Reshaping a nanobody against a Nocardioides psychrotolerans protein

The starting design is a 115-residue nanobody that rests its framework face and CDR loops against a mostly helical patch of an unannotated protein from Nocardioides psychrotolerans. The target sequence may be a single domain of that protein. Every structure and outcome here comes from computation, and no binding has been measured.

Target: MRFVIFVIDSDTNTGGPGEMAAIDAFNDKLRANGHWVMAFGMQKPGADSIQSPDEFYSGQWIIEAEDLDTAQALAAEGSKACNRRVELRAFL

Starting design: QVQLQESGGGLVQAGGSLRLSCAVSGILVSENYMYWYRQAPGKQRELVAIIFDDGETLYADSAKGRFTISRDNTKNTVYLQMDNLKPEDTAVYYCNALIGPKMYWGQGTQVTVSS

Here is the predicted structure of the unmutated complex.
Amino acid sequence: MRFVIFVIDSDTNTGGPGEMAAIDAFNDKLRANGHWVMAFGMQKPGADSIQSPDEFYSGQWIIEAEDLDTAQALAAEGSKACNRRVELRAFL
Amino acid sequence: QVQLQESGGGLVQAGGSLRLSCAVSGILVSENYMYWYRQAPGKQRELVAIIFDDGETLYADSAKGRFTISRDNTKNTVYLQMDNLKPEDTAVYYCNALIGPKMYWGQGTQVTVSS
């Protein structure tokens, strides 16, 4: 099954020291265990955005997981790695 | 052979507390990510709490501020302290580990919160 882990951000940066190394380690684990599909960052919404929300998506992982239980565990790991809240959504 | 055994469930009145235990063998709780899940009647199983190998913890919103995951590395045991329990916390609680691509589950322990 495929899922999206959305990274939730705000103007208050919650990233910590060593988050890039933690994100790299999480990505390596996803690849090693067959969960990796893709991941990318996104720019903060700019002045050209239709809406200017207090919170915004700053990136995402697309993962392959056997079930929702596995996807929830991986989402928690992603949240720790980037020190940000995440939202898990299943593909249709 | 990874084995997980939950205990400490039971019947408790709303506002009460319970402490769940998960005895682990085959892996070290100090070197692995350990999880608590729960499944209420007619609902999907949901992640409640995680303790990482470095001792950091994360909680589902439903558990935050009321539940505390912890471990005792000498006893190779994971705990879930549940405070201010509500009827909606009624569920079977599962201890779990994700080792490589495989999830390992305990048999679960029933928690029933009466109003």

Numbering runs sequentially along each chain and follows no antibody scheme. In the framework, binder Y37, R45 and W105 gather around target D69, while Q44 lies against target L68 and L47 against target Q72. The loops and neighbouring framework reach along the same stretch as far as target K80. Each trial alters the parent sequence, meaning the best design so far. Substituted residues always belong to the binder, and the partners they touch belong to the target.

Trial 1 is F52Y + L98D. F52 in CDR2 lies against target E77 and K80, and L98 in CDR3 against L74. The variant's predicted affinity for the target falls sharply. No reliable binding arrangement emerges, so new contacts cannot be read. A carboxylate beside a leucine and near acidic E77 is a plausible cost, though the added hydroxyl at 52 may also matter.

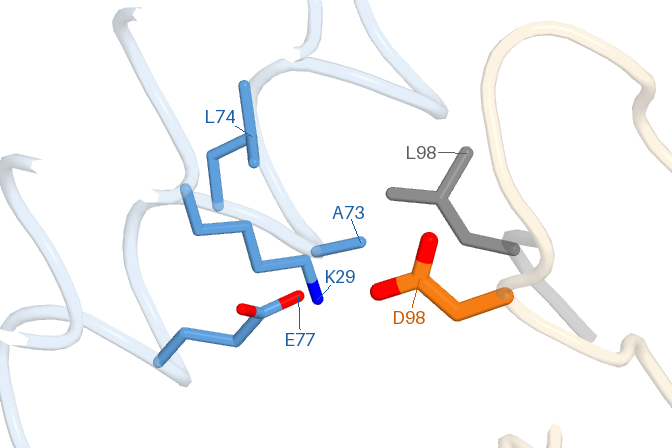
L98D, laid onto the parent's pose, near target K29, A73, L74 and E77, with the old side chain gray, the new one orange and target residues blue. These views use one predicted model apiece and draw its polar contacts as dashes; only those that persist from model to model count as bonds in the text.

Trial 2 is Y33H + Y35F + D54T. In CDR1, Y33 rests on target E77, while Y35 rests on A73 and hydrogen bonds to E77. D54 in CDR2 forms a salt bridge with K80. Modelled affinity after these substitutions is greatly reduced, and the nanobody has no dependable placement. Shrinking a ring, deleting a hydroxyl and removing a charge could each contribute.

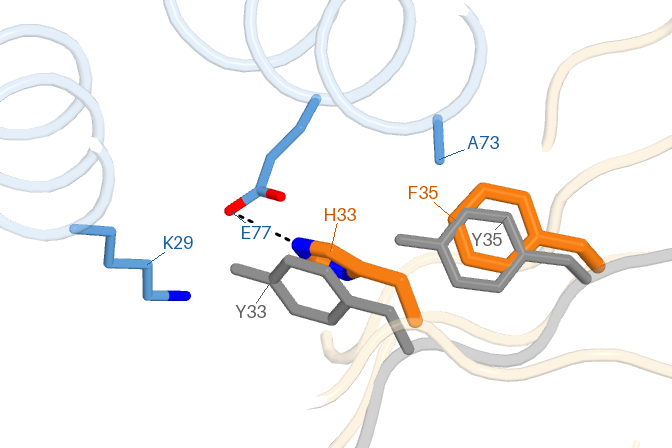
Y33H and Y35F beside target K29, A73 and E77.

Trial 3 is Y33Q + I50S + F52L. Y33 covers target E77, I50 in CDR2 covers A76, and F52 spans E77 and K80. Should these be adopted, the target is expected to be held far more weakly. The complex is uncertain, perhaps because too much nonpolar surface disappears from the helix at once.

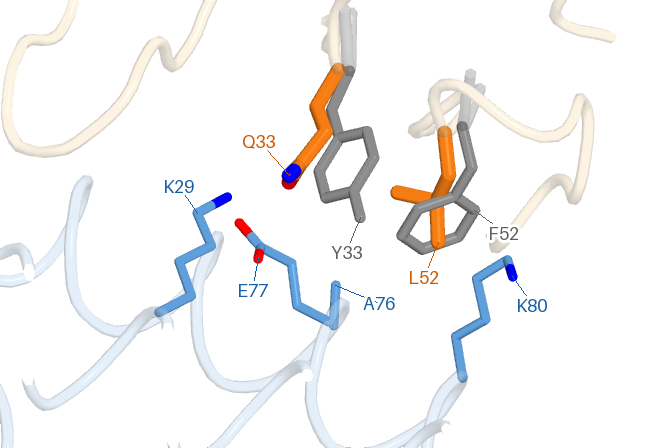
Y33Q and F52L, laid onto the parent's pose, near target K29, A76, E77 and K80.

Trial 4 is F52D + L58D + M103S. F52 and L58 in CDR2 both lean on target K80, and M103 in CDR3 on D69 and T70. The variant's computed affinity drops steeply, with no trustworthy pose. Aspartates might seem to suit a lysine, but they cannot cover its hydrocarbon stem well, and one at 52 would also face E77.

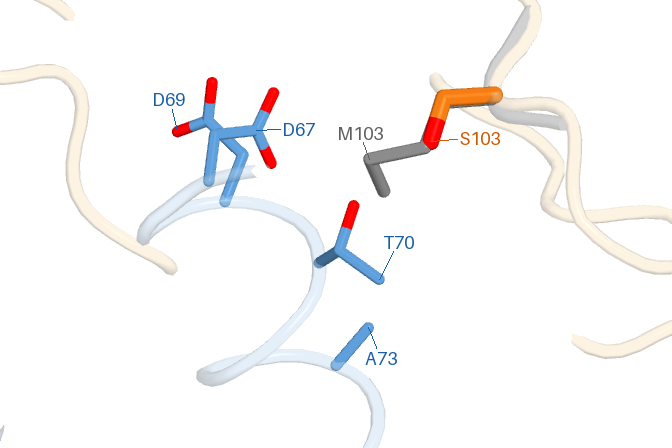
M103S, laid onto the parent's pose, near target D67, D69, T70 and A73.

Trial 5 is Y33D + E56P + M103A. Y33 touches target E77, E56 in CDR2 both rests on and ion-pairs with K80, and M103 touches D69 and T70. Predicted affinity afterwards is much reduced. No clear complex forms. Possible causes include an acid facing E77, a lost salt bridge and a proline constraining the backbone.

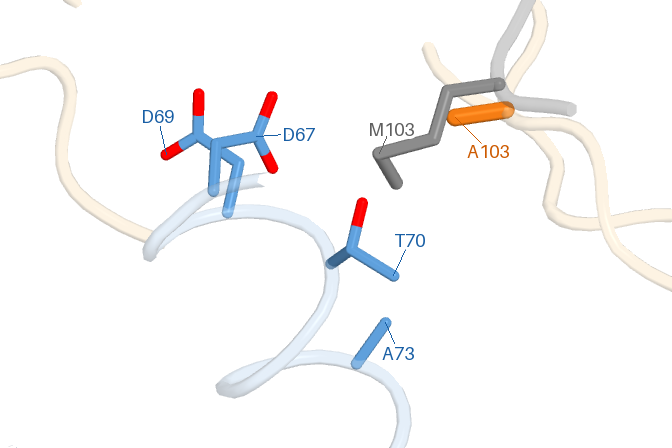
M103A beside target D67, D69, T70 and A73.

Trial 6 is Y33F + E56D, at the tyrosine on target E77 and the glutamate paired with K80. With these adopted, the target is predicted to be held about equally tightly. F33 still covers E77, and D56 keeps both the packing and the salt bridge with K80. The hydroxyl at 33 and the extra length at 56 appear dispensable. The parent sequence stays.

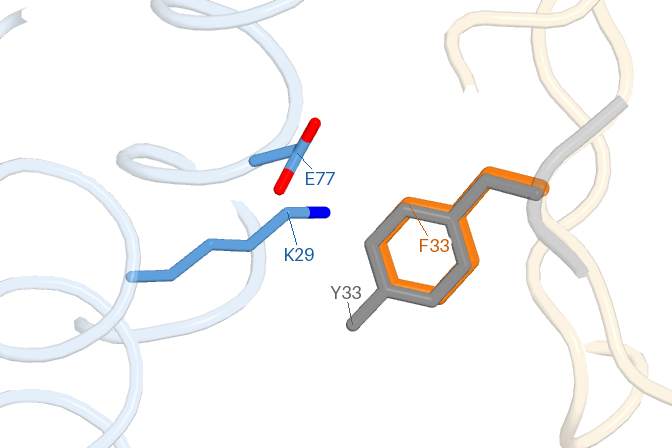
Y33F beside target K29 and E77.

Trial 7 is Y33W + D54L + L58H. Y33 sits on target E77, D54 pairs with K80, and L58 lies along that lysine. The variant's modelled affinity decreases greatly, and its position is unresolved. Leucine cannot replace a salt bridge, and tryptophan may be too bulky at 33.

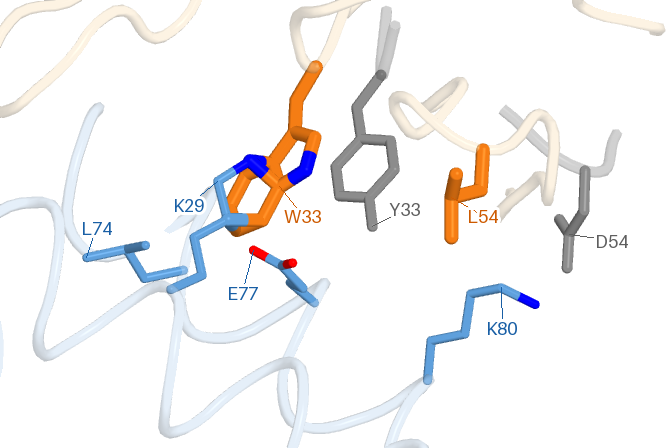
Y33W and D54L beside target K29, L74, E77 and K80.

Trial 8 is G100N + P101L. These CDR3 residues only graze the target, G100 at N33 and P101 at N33 and H35. Computed affinity after the pair is far lower, with no credible pose. Such light contacts do not explain the loss, though replacing both glycine and proline may reshape the loop.

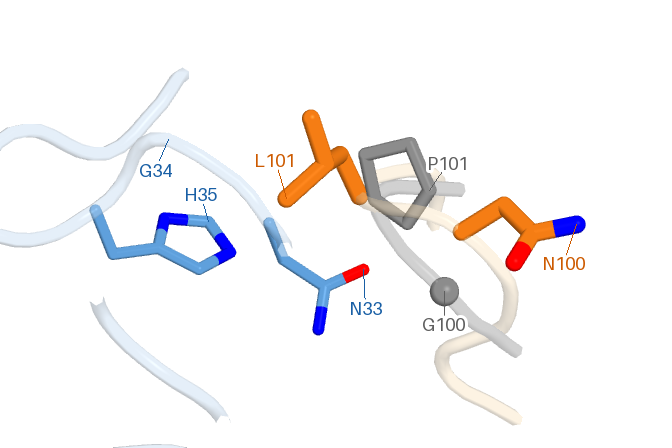
P101L and G100N beside target N33, G34 and H35.

Trial 9 is V29I + D54E + E56D. V29 in CDR1 makes no lasting contact, while D54 and E56 each pair with target K80. Should these be adopted, the target is expected to be held more weakly. I29 stays clear and D56 keeps its salt bridge, but E54 merely brushes K80. Since E56D was tolerated earlier, D54E is the likeliest cause, suggesting that reach matters as well as charge.

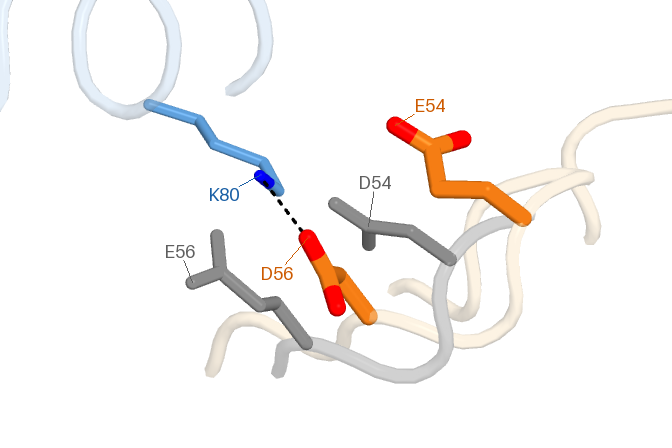
E56D and D54E beside target K80.

Trial 10 is Y33L + E56S + L58N. Y33 contacts target E77, and the other two contact K80. The variant's predicted affinity is much decreased. No settled complex results, possibly because an aromatic ring and a charge partner for K80 vanish together.

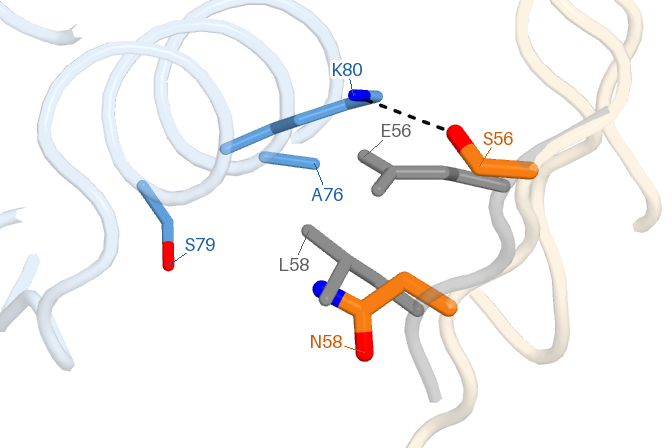
L58N and E56S beside target A76, S79 and K80.

Trial 11 is E56Q + P101E. E56 pairs with target K80, and P101 skims N33 and H35. Modelled affinity after these substitutions is strongly reduced, and the pose is uncertain. Glutamine keeps the size of glutamate without its charge, which points to the salt bridge, although P101E could share the blame.

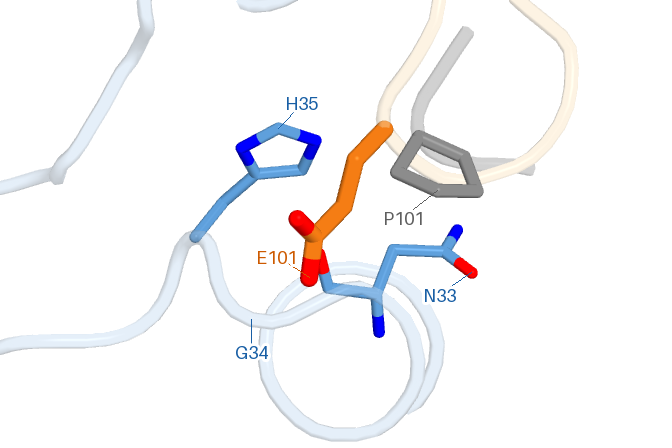
P101E beside target N33, G34 and H35.

Trial 12 is I50V + L58Q + P101D. I50 rests on target A76, L58 rests on K80, and P101 skims N33 and H35. Should these be adopted, the target is predicted to be held far more tightly. The new contacts are light: V50 with A76, Q58 with A76, S79 and K80, and D101 with N33 and H35. Elsewhere, binder R45 gains a backbone hydrogen bond to target Q72 and F52 gains packing on A76, while Y35 loses its hydrogen bond to E77 and E56 its packing on K80. The nanobody may have settled differently on the helix, but no single substitution can be credited. This variant becomes the parent sequence.

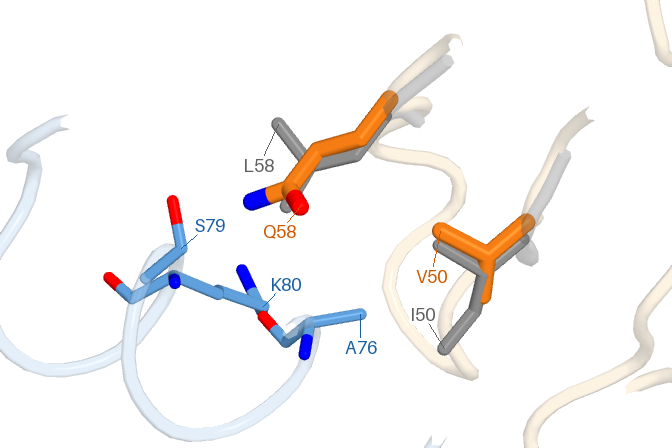
L58Q and I50V beside target A76, S79 and K80.

Trial 13 is F52N + D54E. F52 now spans target A76, E77 and K80, and D54 pairs with K80. The variant's computed affinity falls greatly, leaving no reliable pose. D54E was already suspect, and asparagine probably cannot replace a ring that covers three residues.

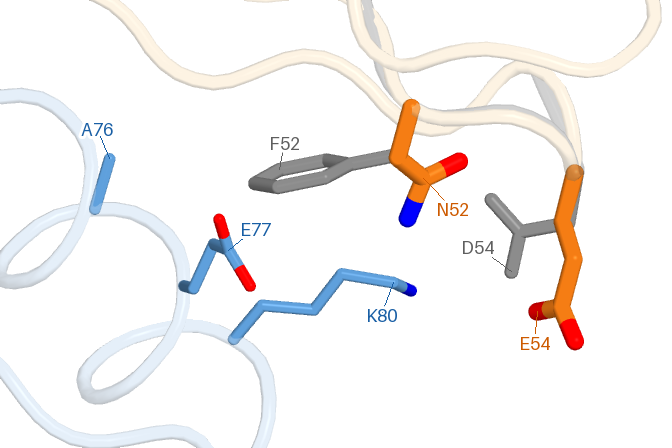
F52N and D54E, laid onto the parent's pose, near target A76, E77 and K80.

Trial 14 is Y33W + F52Y + L98I. Y33 and F52 share target E77, and L98 now touches T70 and L74. Predicted affinity afterwards is far lower. The complex cannot be placed with confidence. Each substitution looks conservative, but extra bulk or altered branching may fit poorly against the helix.

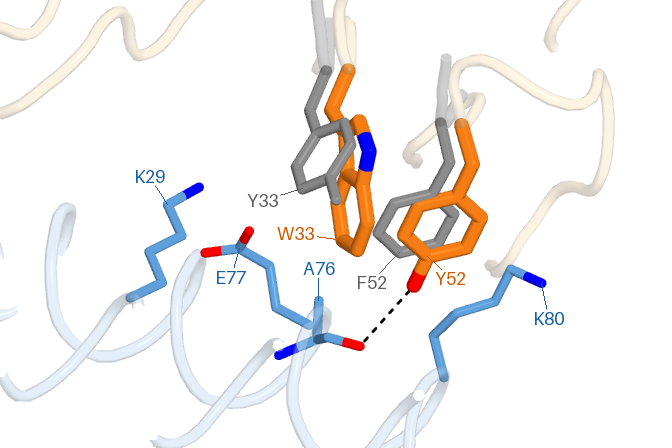
F52Y and Y33W beside target K29, A76, E77 and K80.

Trial 15 is E56D + L98Y. E56 pairs with target K80, and L98 lies on T70 and L74. With these adopted, the target is expected to be held more tightly. D56 retains the salt bridge, while Y98 covers A73 and L74 and hydrogen bonds to target H35. Binder Q58 gains a hydrogen bond to target S79 and D101 settles against N33, although binder K64 approaches the similarly charged target R85. E56D looked neutral before, so the ring at 98 is the likelier source of the gain. Both substitutions enter the parent sequence.

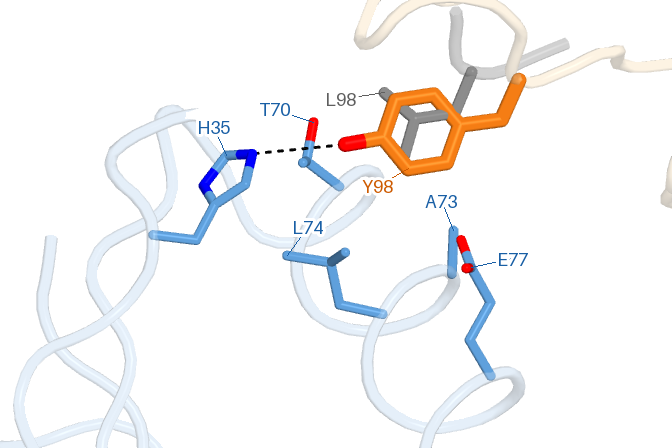
L98Y beside target H35, T70, A73, L74 and E77.

Trial 16 is Y35H + D54N + D101N. Y35 rests on target A73 and D54 pairs with K80. D101 now lies against target N33 and H35, hydrogen bonding to the histidine. The variant's modelled affinity decreases. Binder H35 still covers A73, but N54 only grazes K80 and N101 only grazes N33. Binder Y98 shifts from A73 and L74 to T70. The two amides seem poor stand-ins for the carboxylates.

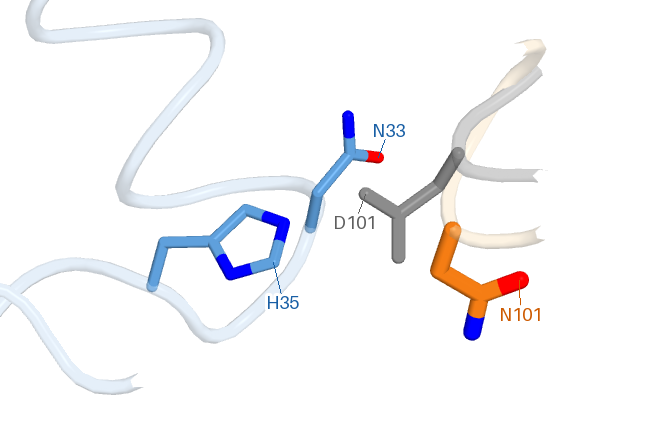
D101N beside target N33 and H35.

Trial 17 is Y35H + Y98F + G100D. Y35 rests on target A73, Y98 covers A73 and L74 and bonds to target H35, and G100 has no persistent contact. Computed affinity after these substitutions is improved. F98 gives up the hydrogen bond but spans T70, A73 and L74. Binder H35 touches A73 lightly, and D100 has no lasting partner. Broader packing at 98 is a plausible reason, though it is not isolated. The result also suggests that Y35H was not the main problem in trial 16. All three enter the parent sequence.

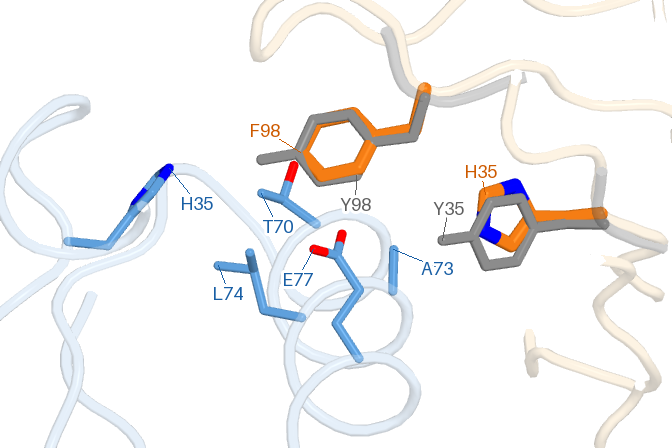
Y98F and Y35H beside target H35, T70, A73, L74 and E77.

Trial 18 is F52W + D56R + F98W. F52 covers target A76, E77 and K80, D56 pairs with K80, and F98 covers T70, A73 and L74. Should these be adopted, the target is predicted to be held much more weakly. No dependable pose remains. Arginine would repel K80, and either tryptophan may crowd the helix.

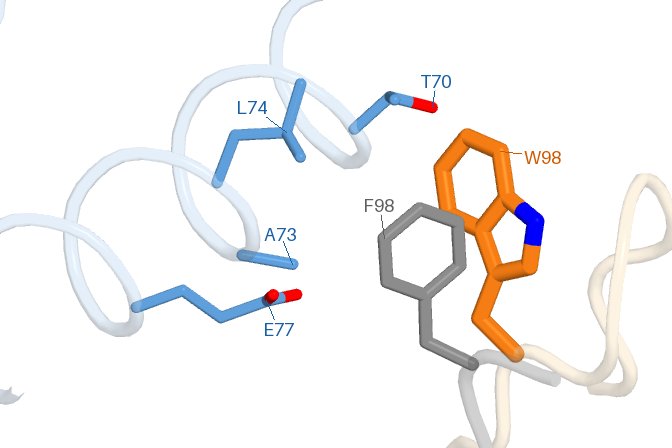
F98W, laid onto the parent's pose, near target T70, A73, L74 and E77.

Trial 19 is D54N + D56T + Q58M. Both aspartates pair with target K80, and Q58 now hydrogen bonds to the backbone of A76. The variant's predicted affinity decreases. N54 and T56 scarcely reach K80, while M58 lies against S79 and K80. That packing apparently cannot repay two salt bridges and a hydrogen bond.

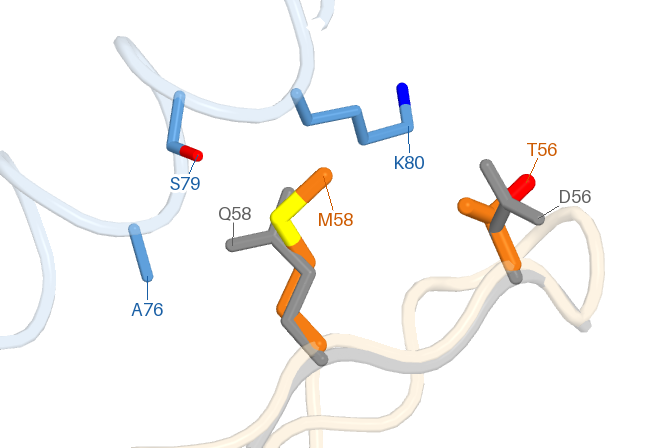
Q58M and D56T beside target A76, S79 and K80.

The best design overall comes from trial 17 and carries Y35H + I50V + E56D + L58Q + L98F + G100D + P101D. It is predicted to bind far better than the starting design, with a confidently modelled interface.

Final design: QVQLQESGGGLVQAGGSLRLSCAVSGILVSENYMHWYRQAPGKQRELVAVIFDDGDTQYADSAKGRFTISRDNTKNTVYLQMDNLKPEDTAVYYCNAFIDDKMYWGQGTQVTVSS

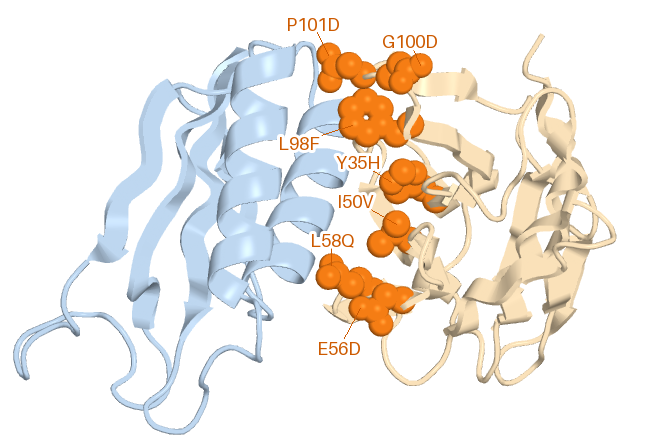
The whole final complex, with the target pale blue, the binder pale orange and side chains that differ from the start as orange spheres.

The predictions favor two acids facing target K80: aspartate at binder 54, and aspartate or glutamate at 56. They favor single aromatic rings along the helix, with tyrosine or phenylalanine at 33 over target E77, phenylalanine at 52 over A76, E77 and K80, and phenylalanine or tyrosine at 98 over A73 and L74. At the edges, binder Q58 hydrogen bonds to the backbone of target A76, and D101 engages target N33 and H35. Binder Y37, Q44, R45, L47, M103 and W105 hold the stretch from target L68 to Q72, though the framework residues among them were never varied.

The predictions disfavor removing or reversing the charges around target K80, lengthening binder D54, replacing F52, and putting tryptophan or an acid at 33 or 98. Every substitution came with others, so these preferences are inferences from combinations.